# Mutations in a nanobody designed against a GIY-YIG nuclease family protein

The target was a GIY-YIG nuclease family protein from a Deltaproteobacteria bacterium, and the sequence used may be one domain of it. The site comprised one face of a helix, nearby strands and adjoining loops, with both nonpolar and charged side chains.

Target sequence: MAQVILYQVINIDREEMFFGTTSVELEKEVERLSKLGANGPMKEWKKGDILQWRPLTEKIDENVAKTLHAEIQKKTPPNKFRVIQT

Starting nanobody: QVQLQESGGGLVEAGGSLRLSCLGSGLWSDLLRVGWFRQAPGKEREFVASIFVSAPYTNYADSVKGRFTISRDNAKNTVYLQMSSLKPEDTAVYYCAGDAITGRIVWGQGTQVTVSS

Predicted starting complex, target first:
Amino acid sequence: MAQVILYQVINIDREEMFFGTTSVELEKEVERLSKLGANGPMKEWKKGDILQWRPLTEKIDENVAKTLHAEIQKKTPPNKFRVIQT
Amino acid sequence: QVQLQESGGGLVEAGGSLRLSCLGSGLWSDLLRVGWFRQAPGKEREFVASIFVSAPYTNYADSVKGRFTISRDNAKNTVYLQMSSLKPEDTAVYYCAGDAITGRIVWGQGTQVTVSS
Repeated sequence: MAQVILYQVINIDREEMFFGTTSVELEKEVERLSKLGANGPMKEWKKGDILQWRPLTEKIDENVAKTLHAEIQKKTPPNKFRVIQT
Repeated sequence: QVQLQESGGGLVEAGGSLRLSCLGSGLWSDLLRVGWFRQAPGKEREFVASIFVSAPYTNYADSVKGRFTISRDNAKNTVYLQMSSLKPEDTAVYYCAGDAITGRIVWGQGTQVTVSS
């Protein structure tokens, strides 16, 4: 069965975040996302924004990760933070 | 914001059991995960177990799998660590930690667990 990690990317400057899953190294996944332009979750983010990213799980079954992803992106962050739906 | 307080540590014989509690005050819903770490004298703090606040997903260090169980009670803003089959090498200060969905980490003050042979 395919295995992925669940991860989070946080834009400190915009107080925005999104979650995703990937089978590749997280740094490479973030690079890929940064190149999607208008088609990706970073479309409104500026070059130079301060970003943090982190894994939230070990590599786990893809279906488990999908369920967990759906659950956590429903969470409402405090105050001004926003979750970009993915 | 959120503050965490551990309780339940103590002295226990090898093979025994102990339950730790981590009580949160403040906005519990700001936390993404709550977990346990431990630090033995002269060693680095190491991961023990974690649980998501909003989902039933748990994770354990290999050294405690099958012996420790993490659980939560969101109505009480509490996470538990049930420790069984304790060994002298489990002796450590156990810290509760939570990470907010924003990436900030909150730590408790720690509770001592001592396992005698």

All structures were computed, and all changes in binding come from how a structure prediction model scored each interface, not from measurement. Numbering is sequential along each chain and follows no antibody scheme. Mutations are always in the nanobody, whose binding loops are CDR1, CDR2 and CDR3. Each variant was made from, and compared with, the best design so far.

## 1. Tyr57Phe

Tyr57Phe, in CDR2, left the ranking about the same and was not kept. The tyrosine had packed against target Thr57, Ile60 and Leu68, whereas phenylalanine lay against Val64 and Leu68. Either ring covered this largely nonpolar patch, suggesting that the hydroxyl mattered little in the starting design.

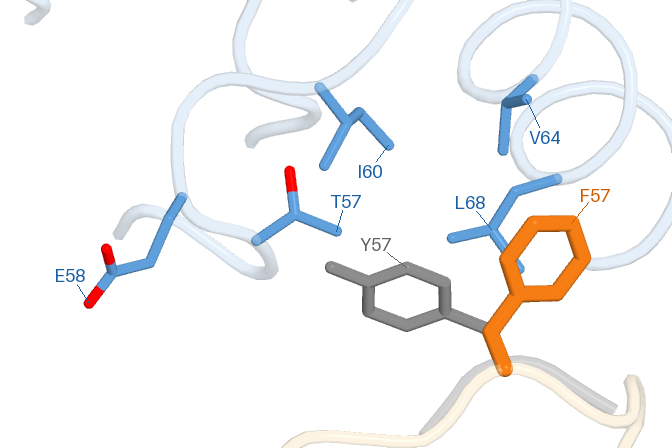
Tyr57Phe near target Thr57, Ile60, Val64 and Leu68, with the old side chain gray, the new one orange and target residues blue. In every panel, a dashed line is a polar contact in that particular model; a bond that most other predictions lack is treated as absent in the text.

## 2. Ser54Tyr

Ser54Tyr, also in CDR2, made no appreciable difference to the modelled interaction and was set aside. The serine's hydrogen bond to target Lys75 gave way to ring packing on Lys75 and Pro77. Losses in CDR1 may have offset this: Ser29 and Leu31 lost their backbone hydrogen bonds to target Lys75, and Asp30 left target Pro78.

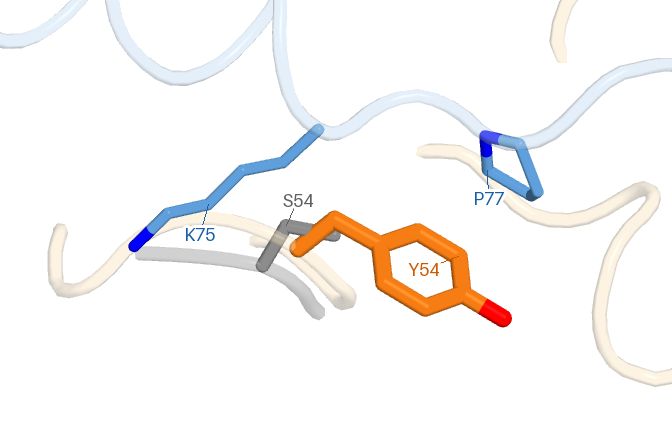
Ser54Tyr beside target Lys75 and Pro77.

## 3. Asp99Leu and Ile101Leu

The CDR3 pair Asp99Leu and Ile101Leu ranked far lower, and the complex could not be modelled reliably. Asp99 had formed a salt bridge with target Arg54, which leucine cannot do. Ile101 had hydrogen-bonded through its backbone to target Gln8 and packed against Met17, Phe19, Lys75 and Pro77. The lost charge, the altered branching or both may have been responsible.

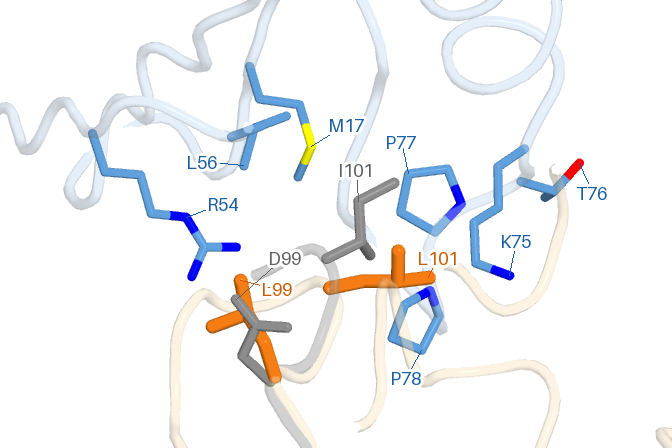
Asp99Leu and Ile101Leu laid onto the earlier design's pose, near target Met17, Arg54, Leu56 and Pro77.

## 4. Leu31Ser and Arg33Tyr

Leu31Ser with Arg33Tyr, both in CDR1, was computed to be highly unfavorable and gave no dependable pose. Leu31 had made a backbone hydrogen bond to target Lys75. Arg33 had packed on target Leu56 and hydrogen-bonded to its backbone, while lying near the like-charged target Arg54. Removing that repulsion was evidently not enough, although the two mutations could not be judged separately.

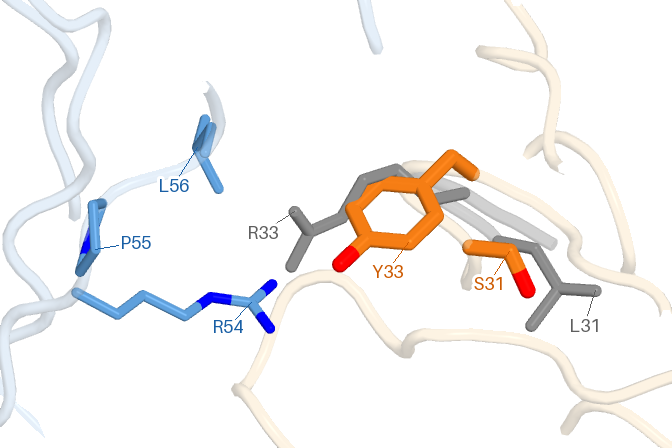
Leu31Ser and Arg33Tyr, with target Arg54, Pro55 and Leu56.

## 5. Arg33Lys, Phe52Leu, Ser54Tyr and Pro56Arg

Combining Arg33Lys in CDR1 with Phe52Leu, Ser54Tyr and Pro56Arg in CDR2 made the modelled interaction stronger, and this became the best design so far. The pose shifted. Pro56 had made no consistent contact, whereas Arg56 formed a salt bridge and a backbone hydrogen bond with target Glu71. Tyr54 packed along target Lys75, Thr76 and Pro77. Lys33 kept the hydrogen bond to the target Leu56 backbone without the close approach to target Arg54. Leu52 only grazed the surface around target Leu56 and Ile72 that phenylalanine had covered.

Elsewhere, nanobody Leu32, Ala55 and Ile101 gained packing on target Phe19, Glu71 and Phe81, respectively, while the three CDR1 contacts lost in variant 2 were lost again. Better charge matching plausibly helped, but no single mutation could be credited.

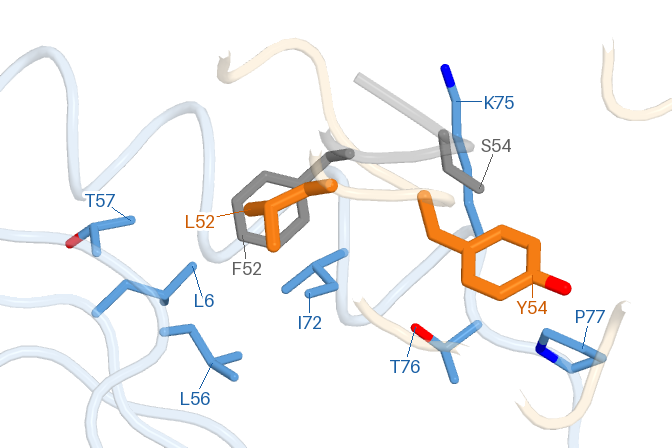
Phe52Leu and Ser54Tyr, with target Leu56, Ile72, Lys75, Thr76 and Pro77.

## 6. Tyr57Ile

Tyr57Ile, in CDR2, was far inferior by the score, and no reliable pose emerged. Tyr57 had rested on target Thr57 and Leu68. Since phenylalanine had been tolerated in the starting design, this patch probably needed a broad, flat ring, which a short, branched nonpolar chain could not replace.

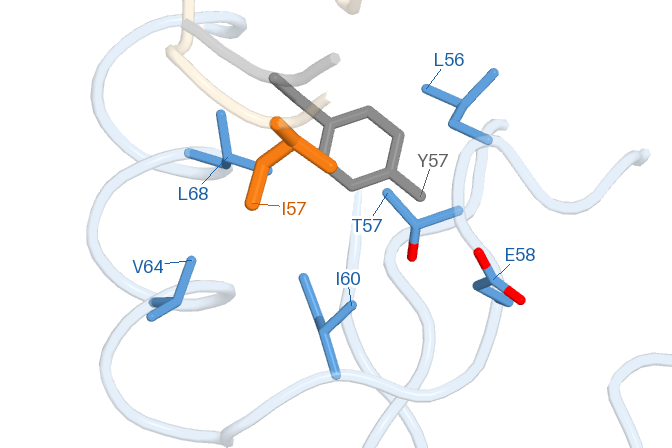
Tyr57Ile near target Thr57, Ile60 and Leu68.

## 7. Tyr54Val and Tyr57Ser

With Tyr54Val and Tyr57Ser, the ranking fell sharply and the nanobody could not be placed with confidence. Two small side chains replaced the CDR2 rings that had covered target Lys75 to Pro77 and target Thr57 and Leu68. Given variant 6, losing the ring at position 57 may have been sufficient.

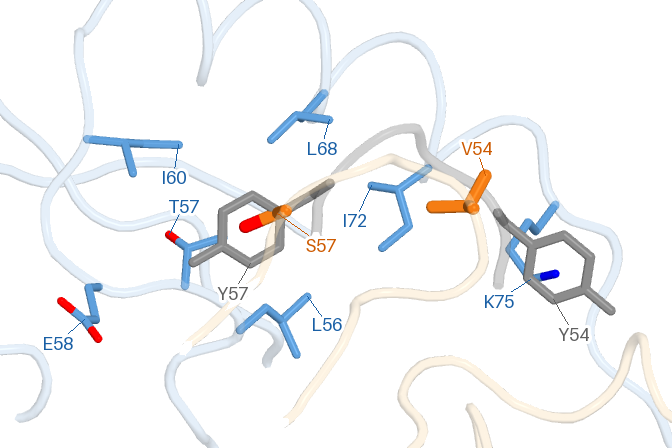
Tyr54Val and Tyr57Ser, with target Thr57, Leu68, Ile72 and Lys75.

## 8. Ile101Asp

Ile101Asp, in CDR3, made the modelled interaction much weaker. Isoleucine had packed on target Met17 and Phe81 and made a backbone hydrogen bond to Gln8. Aspartate lay against target Pro78 and Asn79 instead, probably because a carboxylate is costly to bury against nonpolar side chains. Nanobody Tyr54 also lost its packing on target Thr76 and Pro77, and a few new contacts elsewhere did not compensate.

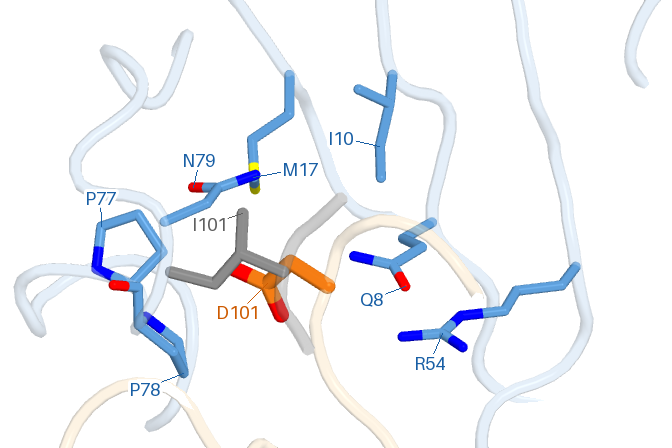
Ile101Asp, with target Gln8, Met17, Pro78 and Asn79.

## 9. Ala100Gly

Ala100Gly, in CDR3, ranked higher and was carried forward. Both residues made the same backbone hydrogen bond to target Arg54, and nanobody Leu32 lost its packing on target Phe19, so the contacts did not explain the gain. Glycine may have let the loop adopt a more comfortable backbone conformation.

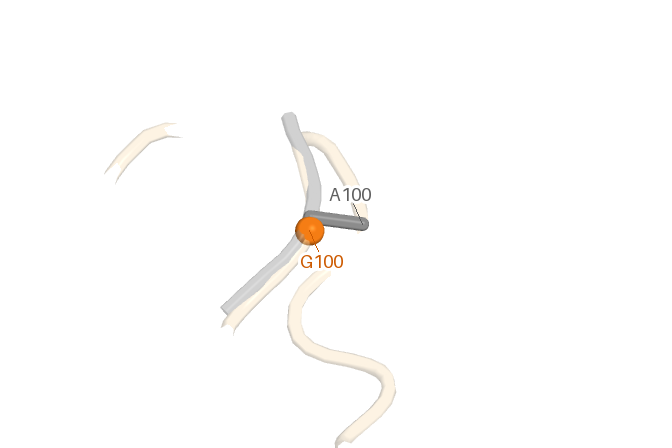
Ala100Gly, with no target residue close enough to be drawn.

## 10. Ala55Tyr and Asp99Glu

Ala55Tyr in CDR2 with Asp99Glu in CDR3 was computed to be strongly unfavorable. Glu99 preserved the salt bridge to target Arg54 and added packing against it. Ala55 had sat against target Glu71 and Ile72, whereas tyrosine spread over Leu68, Ile72 and Lys75. Nanobody Arg56 lost its backbone hydrogen bond to target Glu71, and Ser29 its hydrogen bond to target Asn79. The bulky ring may have crowded the helix, though it was not tested alone.

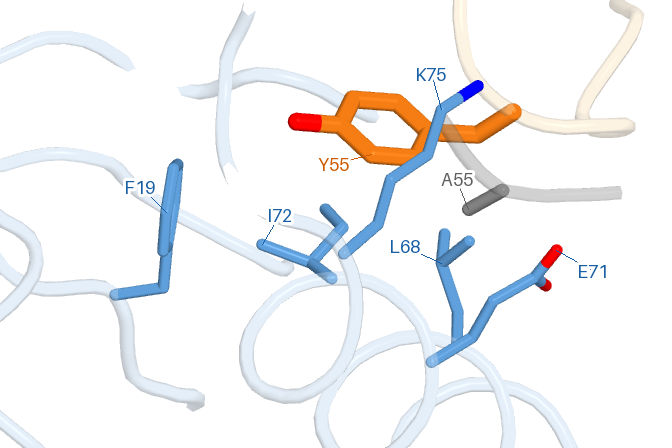
Ala55Tyr beside target Leu68, Glu71, Ile72 and Lys75.

## 11. Tyr54Ser and Asp99Leu

Tyr54Ser in CDR2 with Asp99Leu in CDR3 ranked far lower and yielded no trustworthy pose. The pair removed both the ring lying on target Lys75 to Pro77 and the charge paired with target Arg54. As in variant 3, leucine at position 99 accompanied the loss of a reliable model, but its effect was not isolated.

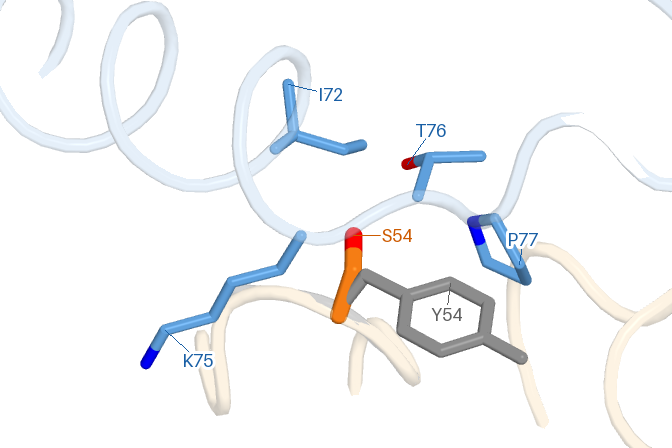
Tyr54Ser laid onto the earlier design's pose, near target Lys75, Thr76 and Pro77.

## 12. Tyr54Arg, Ala55Thr, Arg56Gln and Gly103Phe

Tyr54Arg, Ala55Thr and Arg56Gln in CDR2, with Gly103Phe in CDR3, greatly weakened the modelled interaction. In a shifted pose, Gln56 made no lasting contact, and the nanobody's new Arg54 took over the salt bridge to target Glu71. It too lay near the positive target Lys75, and the tyrosine's packing was gone. Thr55 moved to target Val64 and Leu68, and Phe103 reached target Ile10, while Lys33 lost its hydrogen bond to the target Leu56 backbone. Relocating the salt bridge apparently could not replace the previous arrangement.

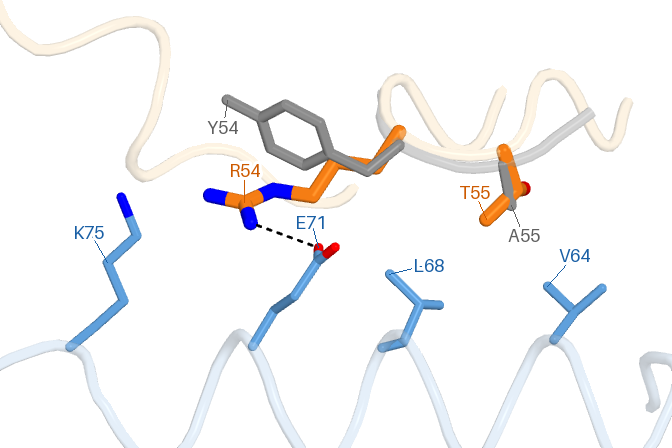
Tyr54Arg and Ala55Thr, with the old binder laid onto the new pose, near target Val64, Leu68, Glu71 and Lys75.

## 13. Trp28Tyr and Asp99Glu

Trp28Tyr in CDR1 with Asp99Glu in CDR3 was superior by the score, and both were retained. Neither aromatic residue at position 28 touched the target consistently. The longer Glu99 kept the salt bridge to target Arg54 while also packing against it, and Lys33 gained packing on target Leu56. Glutamate was the more visible contributor, although an indirect effect of Tyr28 remained possible. The result also pointed to Ala55Tyr as the likelier liability in variant 10.

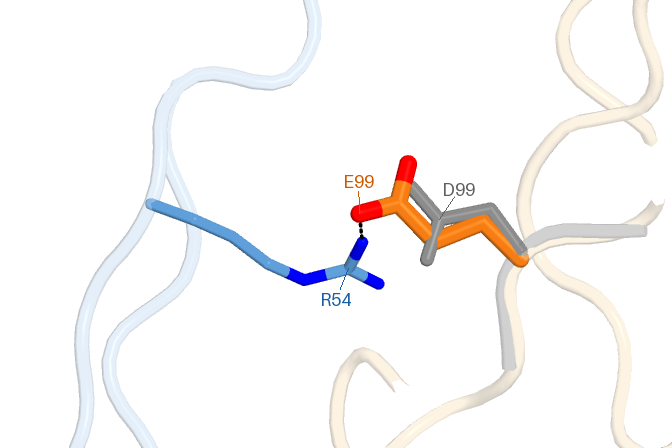
Asp99Glu beside target Arg54.

## 14. Tyr54Val and Arg56Ser

The CDR2 pair Tyr54Val and Arg56Ser ranked much lower. Val54 packed on target Ile72 and Lys75 but no longer reached Thr76 or Pro77. Ser56 still hydrogen-bonded to target Glu71 but could not form a salt bridge, and Lys33 lost its packing on target Leu56. Reduced reach and lost charge may both have contributed.

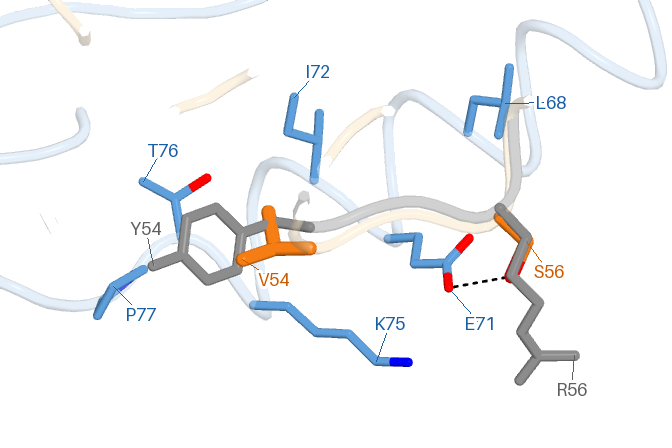
Tyr54Val and Arg56Ser, with target Glu71, Ile72, Lys75, Thr76 and Pro77.

## 15. Leu32Met and Tyr54Asn

Leu32Met in CDR1 with Tyr54Asn in CDR2 proved far inferior by the score. Met32 packed on target Phe19, which leucine had only brushed. Asn54 stayed against target Lys75 and Thr76 but lost Pro77. Aromatic rings stack well on proline, so that loss offered a possible explanation, though the methionine could not be excluded.

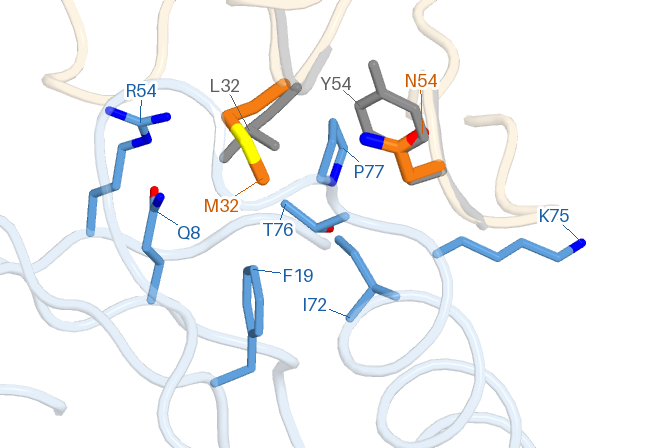
Leu32Met and Tyr54Asn, with target Phe19, Lys75, Thr76 and Pro77.

## 16. Ser29Asp, Tyr54Ile, Tyr57Phe and Asn59Ser

Ser29Asp in CDR1, with Tyr54Ile, Tyr57Phe and Asn59Ser in CDR2, was computed to be very unfavorable. Asp29 lacked the serine's hydrogen bond to target Asn79, and Ile54, like valine, reached only target Ile72 and Lys75. Phe57 kept its packing but lacked the hydrogen bond that Tyr57 by then made to the target Glu58 backbone. Ser59 gained a hydrogen bond to target Glu58, yet the unchanged Arg56 lost both bonds to target Glu71. The losses were too widespread to assign to one mutation.

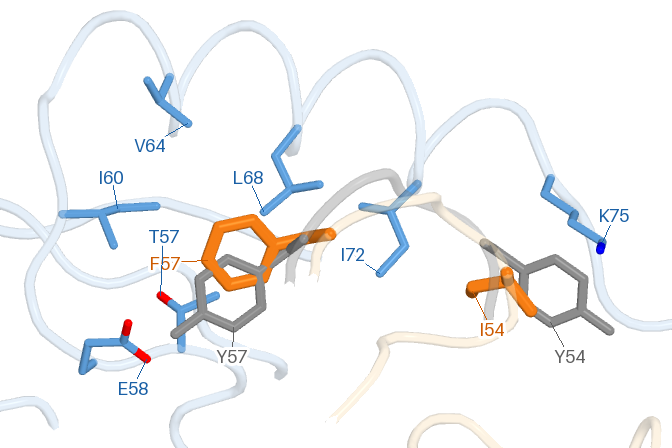
Tyr54Ile and Tyr57Phe, with target Thr57, Glu58, Leu68, Ile72 and Lys75.

## 17. Leu52Ser and Tyr57Asp

Leu52Ser with Tyr57Asp, both in CDR2, ranked far lower, leaving the pose uncertain. Leu52 had lightly touched target Leu6, Leu56, Thr57 and Ile72, a mostly nonpolar surface that serine would cover poorly. Asp57 replaced the ring on target Thr57 and Leu68 with a negative charge, which target Glu58 might have repelled. Either mutation could have contributed.

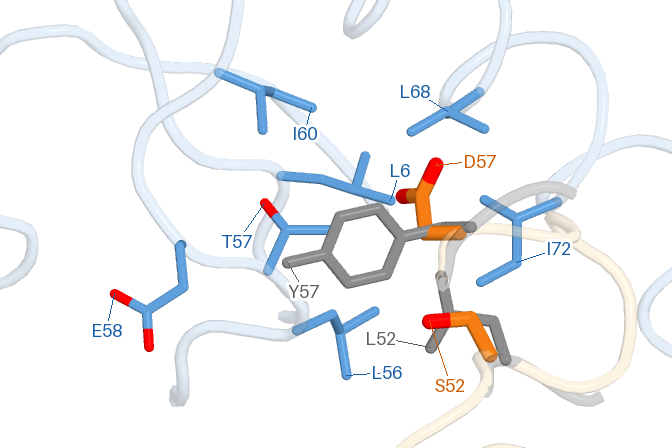
Leu52Ser and Tyr57Asp laid onto the earlier design's pose, near target Leu56, Thr57, Glu58, Leu68 and Ile72.

## The best design and what the predictions favored

Variant 13 was the best overall, ranking far higher than the start with a confidently predicted interface. It carried Trp28Tyr, Arg33Lys, Phe52Leu, Ser54Tyr, Pro56Arg, Asp99Glu and Ala100Gly.

Final nanobody: QVQLQESGGGLVEAGGSLRLSCLGSGLYSDLLKVGWFRQAPGKEREFVASILVYARYTNYADSVKGRFTISRDNAKNTVYLQMSSLKPEDTAVYYCAGEGITGRIVWGQGTQVTVSS

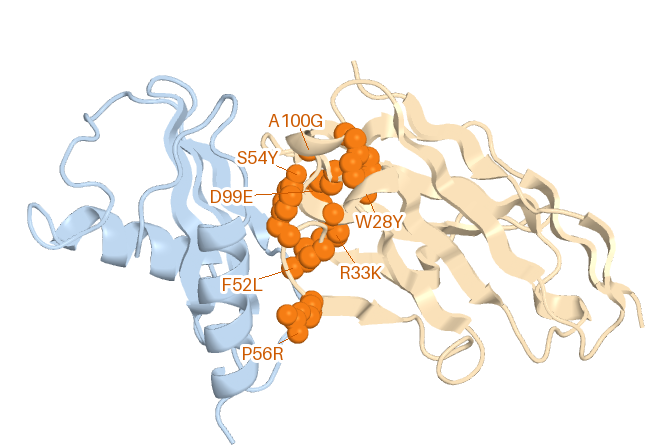
The final complex, with the target pale blue, the nanobody pale orange and side chains that differ from the start as orange spheres.

The predictions favored two complementary charges: nanobody Arg56 opposite target Glu71, and an acid at position 99 opposite target Arg54. They also favored an aromatic ring at position 57 over target Thr57 and Leu68, and isoleucine at position 101 against target Met17 and Phe81. In the shifted pose, tyrosine at position 54 covered target Lys75 to Pro77. Every variant that replaced it ranked far lower, although each carried other mutations. Small residues suited positions 55 and 100, while nanobody Ser29 and Lys33 added hydrogen bonds to target Asn79 and the Leu56 backbone.

The clearest changes to avoid, on these predictions, were losing the ring at position 57 and placing an acid at position 101. Evidence from combined mutations also argued against bulk at position 55 and against removing the charge at position 56 or 99.